Target sequence, [ribosomal protein bS18]-alanine N-acetyltransferase from Commensalibacter: MAIEFLSHIGEELAVELSLIHMAAFPEKQGWKGKDIHELLEISFHHLVVDYDASNQVNGFLLYSLILDEAEILTFCVDPVKQHQGVGTTLLNVFFTKMREKQVKIVLLDVAENNLAAVNLYYRLGFSLNGRRSNYYENKIDALLMSLSL

Starting binder sequence, a nanobody (VHH): AVQLQASGGGFVQPGGSLRLSCAASGFTSSYAVAGWFRQAPGKEREFVSAIILKADITYYADSVKGRFTISRDNSKNTVYLQMNSLRAEDTATYYCARKKWIRIRYLLDPEDYDVWGQGTQVTVSS

The predicted pose of the binder on its target:
């Protein structure tokens, strides 16, 4: 296990992250490698990646950081590596880094029907702060959640 | 509660300038972003500009980049919109607003803004 914070990536890693993202999310919600690469060209966007012993990606978290506010833009774990603590470890390392940077609040959106993610965020201390109607396909709402650090 | 009062609108010739002001009264420290929106008759309210107040990081709609400047007064809870090189297309009612969280994903979304001022009319005509 090797967790790395990155602000820029090559096209090869962007494709690898895209494949994991597309596998972890419903069809049409997955992000393409080009889109991931372009998001990281924005100066306040950053990436956390967890690698296994063979340098294969286990999971990743893409976030924005501006002043004392961080927003998780996407977070996913390779489906074949789920239930091994990768997601929790990624989030805890991320929270530790955000505390070191004096971040006061972490924000995220999650599909209301993504029950596993919603339950995980509640267990980690996130609170529901809002809702955006019909944000996803099939009139699925986005839940807006936050965690005070 | 916070209340916002927009002012500074008026009539101006094409190529002219106006400076809009948005004065805030009440408790303002919990709002991270100030924004300007505009609405022409028969159109939806559209994003013009925003500023992240503590960092002075600014954003502009493509249609106003290079012509408009958003700013604030350090000693007062007032946000300004300097509008230069005005065009007929800039004719609209201009609204100022504040939002609680930076939440950059929703910077352009009027629904993410919590407090709104009354509009001030800007009319650009020859």
């Amino acid at each position: 296990m090797a967790i790395e914070f990155l602000s820029h990536i090559g096209e090869e890693l962007a494709v690898e992250l895209s494949l994991i993202h597309m596998a972890a999310f419903p069809e049409k919600q997955g992000w393409k490698g080009k889109d991931i690469h372009e998001l990281l060209e924005i100066s306040f966007h950053h990436l956390v990646v967890d690698y296994d012993a063979s340098n294969q990606v286990n999971g990743f978290l893409l976030y924005s950081l501006i002043l004392d506010e961080a927003e998780i833009l996407t977070f996913c774990v390779d489906p074949v590596k789920q239930h091994q603590g990768v997601g929790t470890t990624l989030l805890n390392v991320f929270f530790t880094k955000m505390r070191e940077k004096q971040v006061k609040i972490v924000l995220l959106d999650v599909a209301e029907n993504n029950l596993a993610a919603v339950n995980l965020y509640y267990r980690l201390g996130f609170s529901l702060n809002g809702r955006r109607s019909n944000y996803y396909e099939n009139k699925i709402d986005a839940l807006l959640m936050s965690l005070s650090l | 509660a916070v209340q916002l009062q927009a002012s500074g609108g008026g009539f101006v010739q094409p190529g002219g300038s106006l400076r809009l002001s948005c004065a805030a009264s009440g408790f303002t420290s919990s709002y991270a972003v100030a924004g300007w929106f505009r609405q022409a008759p028969g159109k939806e309210r559209e994003f013009v500009s925003a500023i992240i107040l503590k960092a002075d990081i600014t954003y502009y709609a493509d249609s106003v980049k290079g012509r408009f400047t958003i700013s604030r007064d350090n000693s007062k809870n007032t946000v300004y919109l300097q509008m230069n090189s005005l065009r007929a297309e800039d004719t609209a009612t201009y609204y100022c607003a504040r939002k609680k969280w930076i939440r950059i994903r929703y910077l352009l979304d009027p629904e993410d803004y919590d407090v709104w001022g009354q509009g001030t009319q800007v009319t650009v005509s020859s």

The site lay mostly on the target's strands, which carried nonpolar Ile66, Ile105, Leu107, Leu108 and Leu144, acidic Glu69, Glu71 and Asp109, and basic Arg132. Target loops added Phe44, Leu67 and Tyr135. The nanobody reached this surface through CDR3 and, to a lesser extent, CDR2. Numbering is sequential along each chain and follows no antibody scheme.

All structures and outcomes here were predicted by a model, and none was measured. Each mutant carried one swap and was compared with the current lead, the best design up to that point.

## W101V

The binder's Trp101, in CDR3, rested against target Ile105 and Leu107 and was swapped for valine. Predicted affinity was essentially unchanged, so tryptophan stayed. Valine reached only Leu107, while binder Ile104 gained a backbone hydrogen bond to target Glu71. The large ring appeared dispensable.

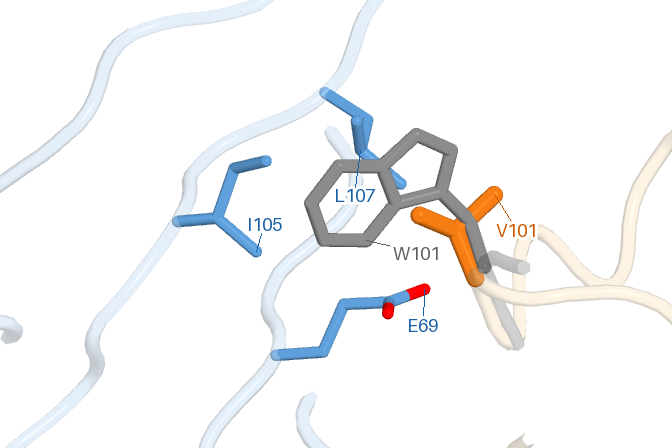
W101V with target Glu69, Ile105 and Leu107, showing the old side chain in gray, the new one in orange and target residues in blue. Here and below, any dashes link polar atoms that lie close in one sampled model; the text goes by what most predictions agree on, which may be fewer bonds.

## I102N

Binder Ile102 lay against target Ile66 and Glu69, with a backbone hydrogen bond to the latter. With asparagine in its place, the mutant was inferior by the score and was set aside. It could not be positioned reliably, so its contacts were unknown, but a polar amide would plausibly suit Ile66 poorly.

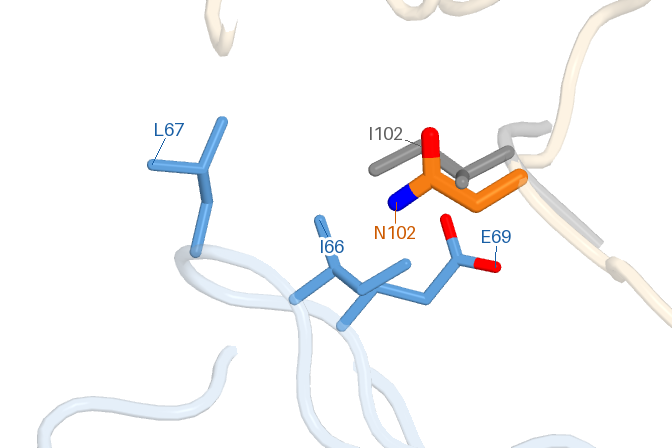
I102N with target Ile66, Leu67 and Glu69.

## R105G

This swap removed the side chain of binder Arg105, which formed salt bridges with target Glu71 and Asp109. The mutant was about level by the score and was not kept. Glycine only grazed Glu71, while binder Ile104 gained a backbone hydrogen bond to that residue. That bond may have offset the loss, or arginine's salt bridges may have brought little net benefit.

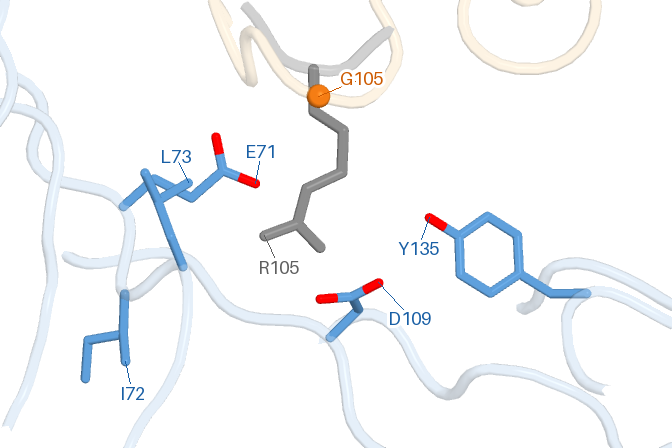
R105G with target Glu71, Leu73, Asp109 and Tyr135.

## R103F

Binder Arg103 touched target Leu144, made a backbone hydrogen bond to Glu69 and sat near the like charge of Arg132. When it became phenylalanine, predicted affinity rose, and the mutant became the current lead.

The ring settled against target Glu71, Leu107, Leu108 and Leu144. Binder Ile57 also gained contact with target Phe44 and Ile66, and binder Ile104 formed a backbone hydrogen bond to target Glu71. The swap probably both filled a leucine-rich patch and relieved charge repulsion.

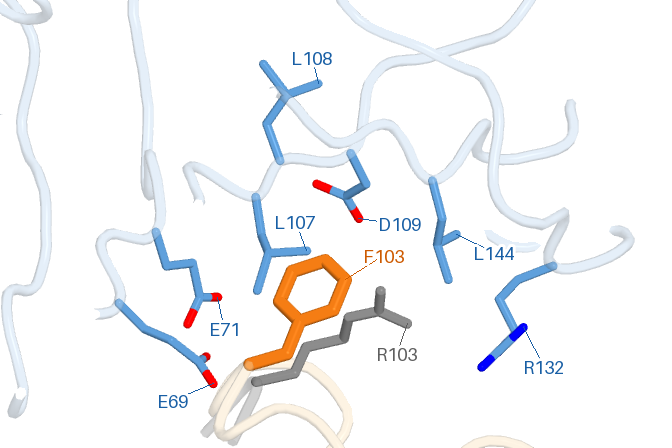
R103F with target Glu71, Leu107, Leu108, Arg132 and Leu144.

## R105K

In the current lead, binder Arg105 lay along target Leu73 and Asp109, hydrogen bonding to the backbone of the first and forming a salt bridge with the second. It also had a backbone hydrogen bond to target Glu71. The lysine mutant was superior by the score, and R105K was carried forward with R103F.

Lysine kept the links to Glu71 and Asp109, left Leu73 and met target Tyr135. Since glycine had matched arginine in the starting design, the gain likely reflected how lysine fitted more than charge alone.

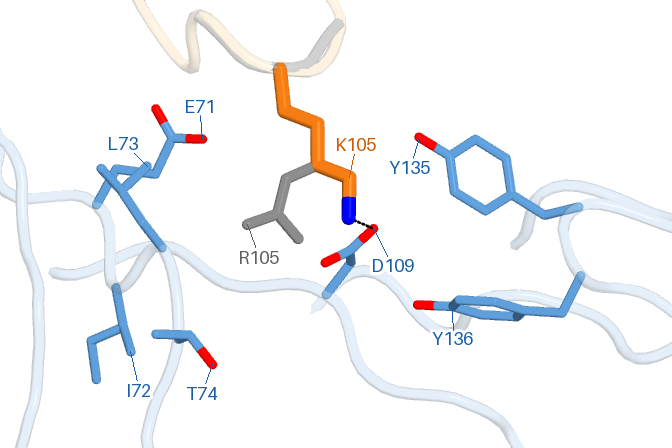
R105K with target Glu71, Leu73, Asp109 and Tyr135.

## A55L

Leucine replaced Ala55 in the binder's CDR2, where the methyl group touched target Leu67. Predicted affinity fell sharply, and alanine was retained. Leucine still met Leu67, and some contacts formed elsewhere, but binder Ile57 lost target Phe44 and Ile66, and binder Lys105 lost its backbone bond to target Glu71. The extra bulk may have shifted how both loops sat.

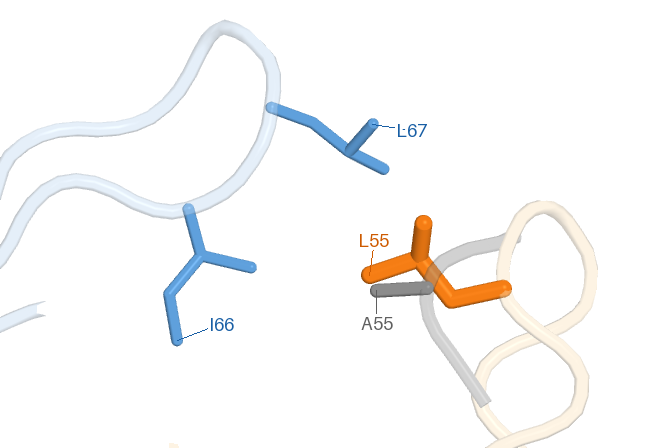
A55L with target Ile66 and Leu67.

## W101F

Binder Trp101, now touching target Glu69 as well as Ile105 and Leu107, was swapped for phenylalanine. Predicted affinity held about steady, leaving the current lead in place. The smaller ring kept the same partners. Together with valine, this suggested that nonpolar side chains of quite different sizes could serve here.

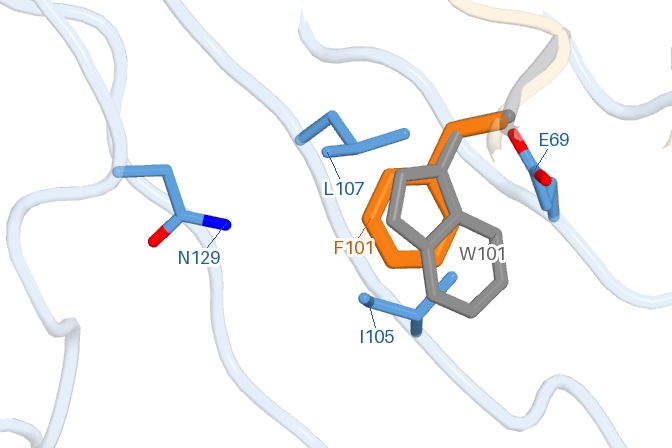
W101F with target Glu69, Ile105 and Leu107.

## I102T

Threonine took the place of binder Ile102, which contacted target Ile66 and Glu69. The mutant was far inferior by the score and was dropped. Threonine hydrogen bonded to Glu69 but no longer reached Ile66. Among other shifts, binder Phe103 lost target Glu71 and binder Ile104 lost target Phe44. New salt bridges from binder Lys54 to target Asp68 and Glu69 apparently could not make up for the poorer packing.

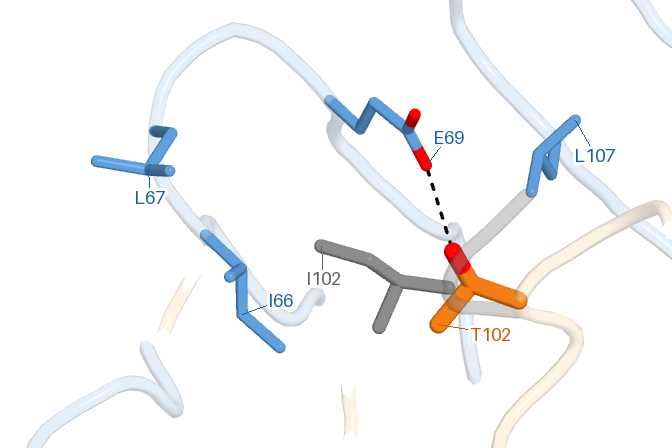
I102T with target Ile66, Leu67, Glu69 and Leu107.

## F103W

Binder Phe103, seated against target Glu71, Leu107, Leu108 and Leu144, was enlarged to tryptophan. Predicted affinity fell, so phenylalanine stayed. Tryptophan kept those partners and added a backbone hydrogen bond to target Glu69, and binder Lys105 gained a hydrogen bond to target Tyr135. However, binder Ile57 lost target Ile66, hinting that the larger ring disturbed the fit elsewhere.

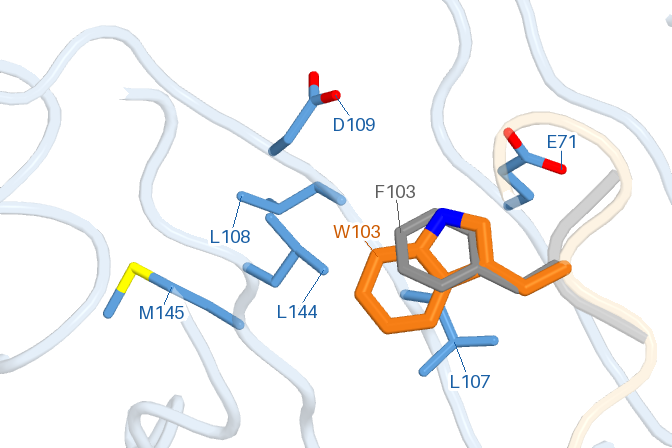
F103W with target Glu71, Leu107, Leu108 and Leu144.

## I52W

In the binder's CDR2, Ile52 leaned on target Ile66. Swapping it for tryptophan gave a mutant much inferior by the score, which was discarded. No dependable binding arrangement emerged, so crowding by the bulky ring remained only a possible explanation.

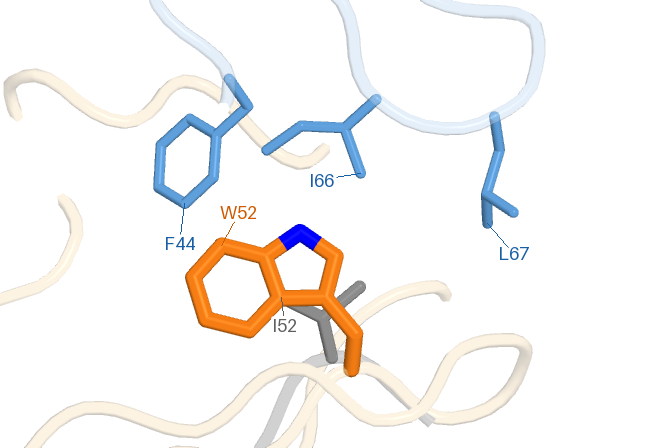
I52W with target Phe44, Ile66 and Leu67.

## F103M

This swap put flexible methionine where binder Phe103 met target Glu71 and the leucine patch. Predicted affinity fell steeply, and the current lead stood. Methionine made a backbone hydrogen bond to target Glu69 but missed Leu108. Binder Ile57, Lys105 and Tyr106 lost their links to target Ile66, Glu71 and Leu144, respectively. A nonpolar chain apparently could not replace the flat, rigid ring.

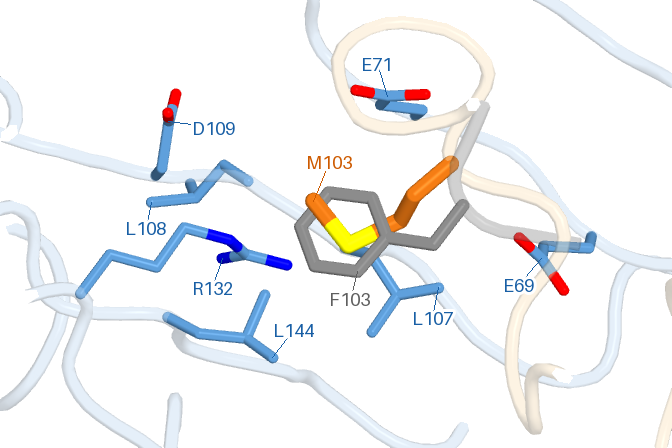
F103M with target Glu71, Leu107, Leu108 and Leu144.

## F103I

Isoleucine was also tried in place of binder Phe103 on the target's leucine patch. By the score it was far inferior, and it was not adopted. The modelled complex was too uncertain to assign contacts. A shorter side chain that branches near the backbone may have matched the patch poorly.

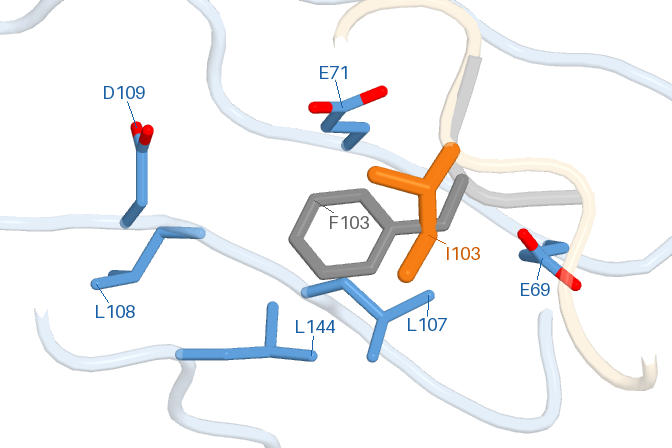
F103I with target Glu71, Leu107, Leu108 and Leu144.

## I57V

Binder Ile57, in CDR2, touched target Phe44 and Ile66 and was shortened to valine. Predicted affinity fell, and isoleucine was kept. Valine made no lasting contact with the target, suggesting that isoleucine's extra carbon was needed to reach this nonpolar surface.

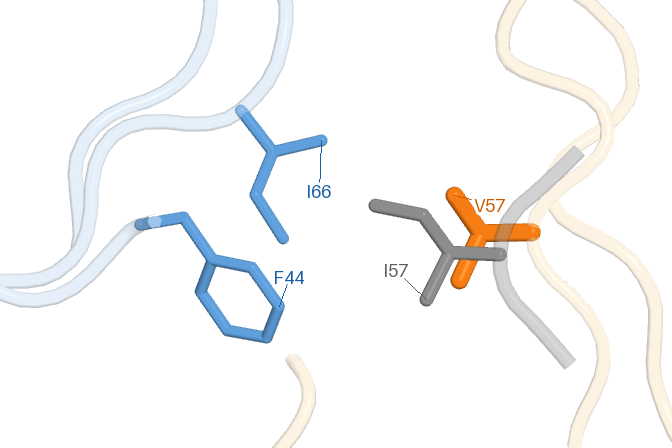
I57V with target Phe44 and Ile66.

## I102N with R103F and R105K

Asparagine again replaced binder Ile102 against target Ile66 and Glu69, this time with Phe103 and Lys105 present. The mutant was far inferior to the current lead by the score and was set aside. Its placement was again uncertain. Taken with threonine, the result pointed to a need for nonpolar packing here.

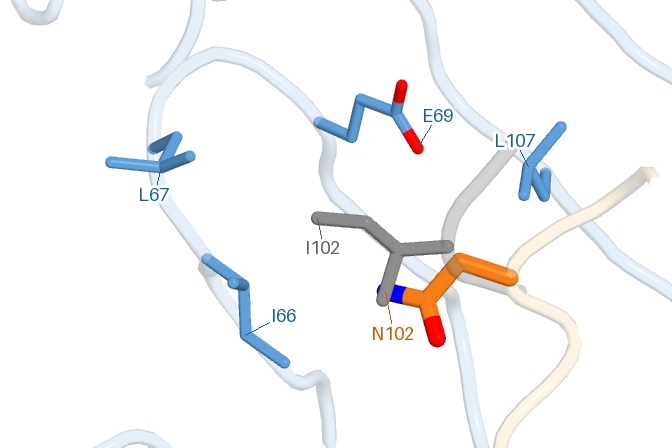
I102N with target Ile66, Leu67, Glu69 and Leu107.

## D109R

The binder's own Asp109, in CDR3, formed a salt bridge with target Arg132, and the swap to arginine reversed its charge. Predicted affinity fell a long way, so aspartate remained. The new side chain lay against Arg132, bringing like charges together. Trading attraction for repulsion was the likely cost.

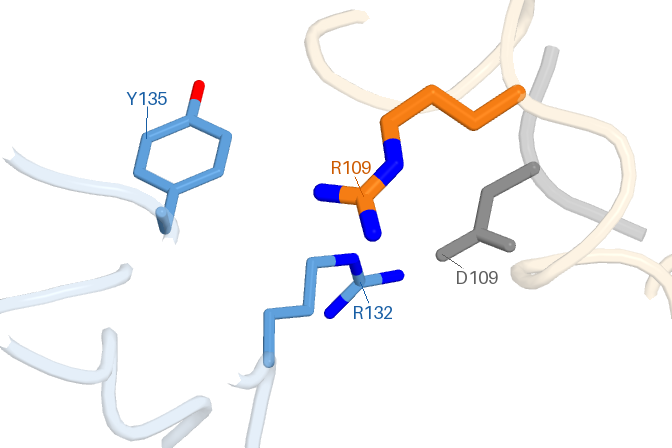
Binder swap D109R with target Arg132 and Tyr135.

## D112T

Binder Asp112, another CDR3 salt-bridge partner of target Arg132, became threonine. The mutant was comparable by the score and was not carried forward. Threonine lost the bridge and merely brushed target Leu144. The bridge may have been redundant, since binder Asp109 also paired with that arginine.

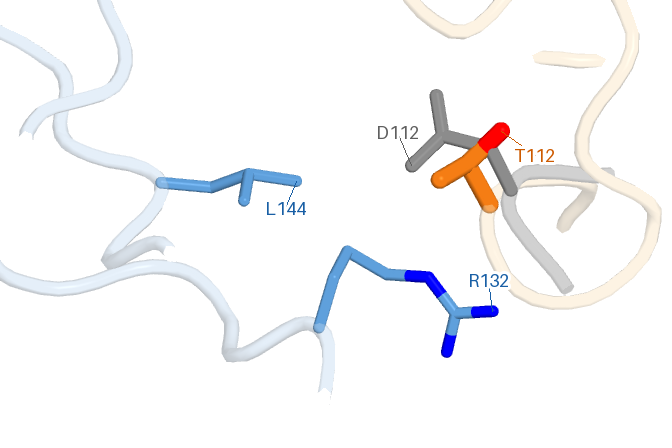
D112T with target Arg132 and Leu144.

## K54E

Lys54, in the binder's CDR2, made only glancing contact with target Leu67 and was swapped for glutamate. Predicted affinity rose, making this mutant the current lead. Glutamate rested more fully against Leu67, which may have helped. It formed no salt bridge, and the contacts did not explain whether the change in charge mattered.

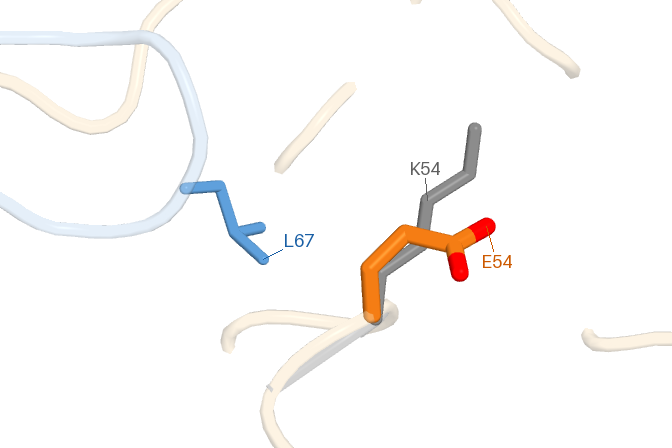
K54E with target Leu67.

## The resulting design

The best design combined K54E, R103F and R105K. It was far superior to the start by the score, and its interface was predicted with moderate confidence.

Final binder sequence: AVQLQASGGGFVQPGGSLRLSCAASGFTSSYAVAGWFRQAPGKEREFVSAIILEADITYYADSVKGRFTISRDNSKNTVYLQMNSLRAEDTATYYCARKKWIFIKYLLDPEDYDVWGQGTQVTVSS

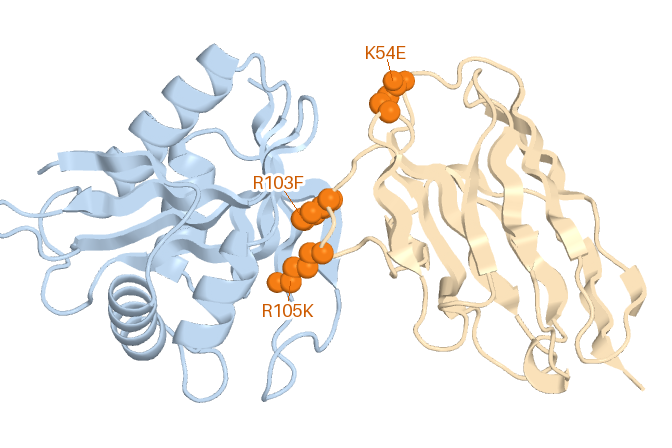
The whole final complex, with the target pale blue, the binder pale orange and the side chains from K54E, R103F and R105K as orange spheres.

## What this target wants

The predictions favored an interface carried by binder CDR3 residues 101 to 106, with backbone hydrogen bonds to target Glu69 and Glu71. Phenylalanine at binder position 103 suited the target's leucine patch better than arginine, tryptophan, methionine or isoleucine. Binder Ile57, Ile102 and Ile104 covered the nonpolar surface around target Ile66, although Ile104 was never varied. In CDR2, alanine was preferred at 55 and glutamate at 54.

Among the charged contacts, the predictions favored binder Lys105 beside target Asp109, and binder Asp109 facing target Arg132. Binder position 101 tolerated smaller nonpolar residues, and 112 tolerated losing its charge. The binder changes to avoid were positive charge near target Arg132, polar side chains at 102, a shorter side chain at 57, and added bulk at 52 or 55.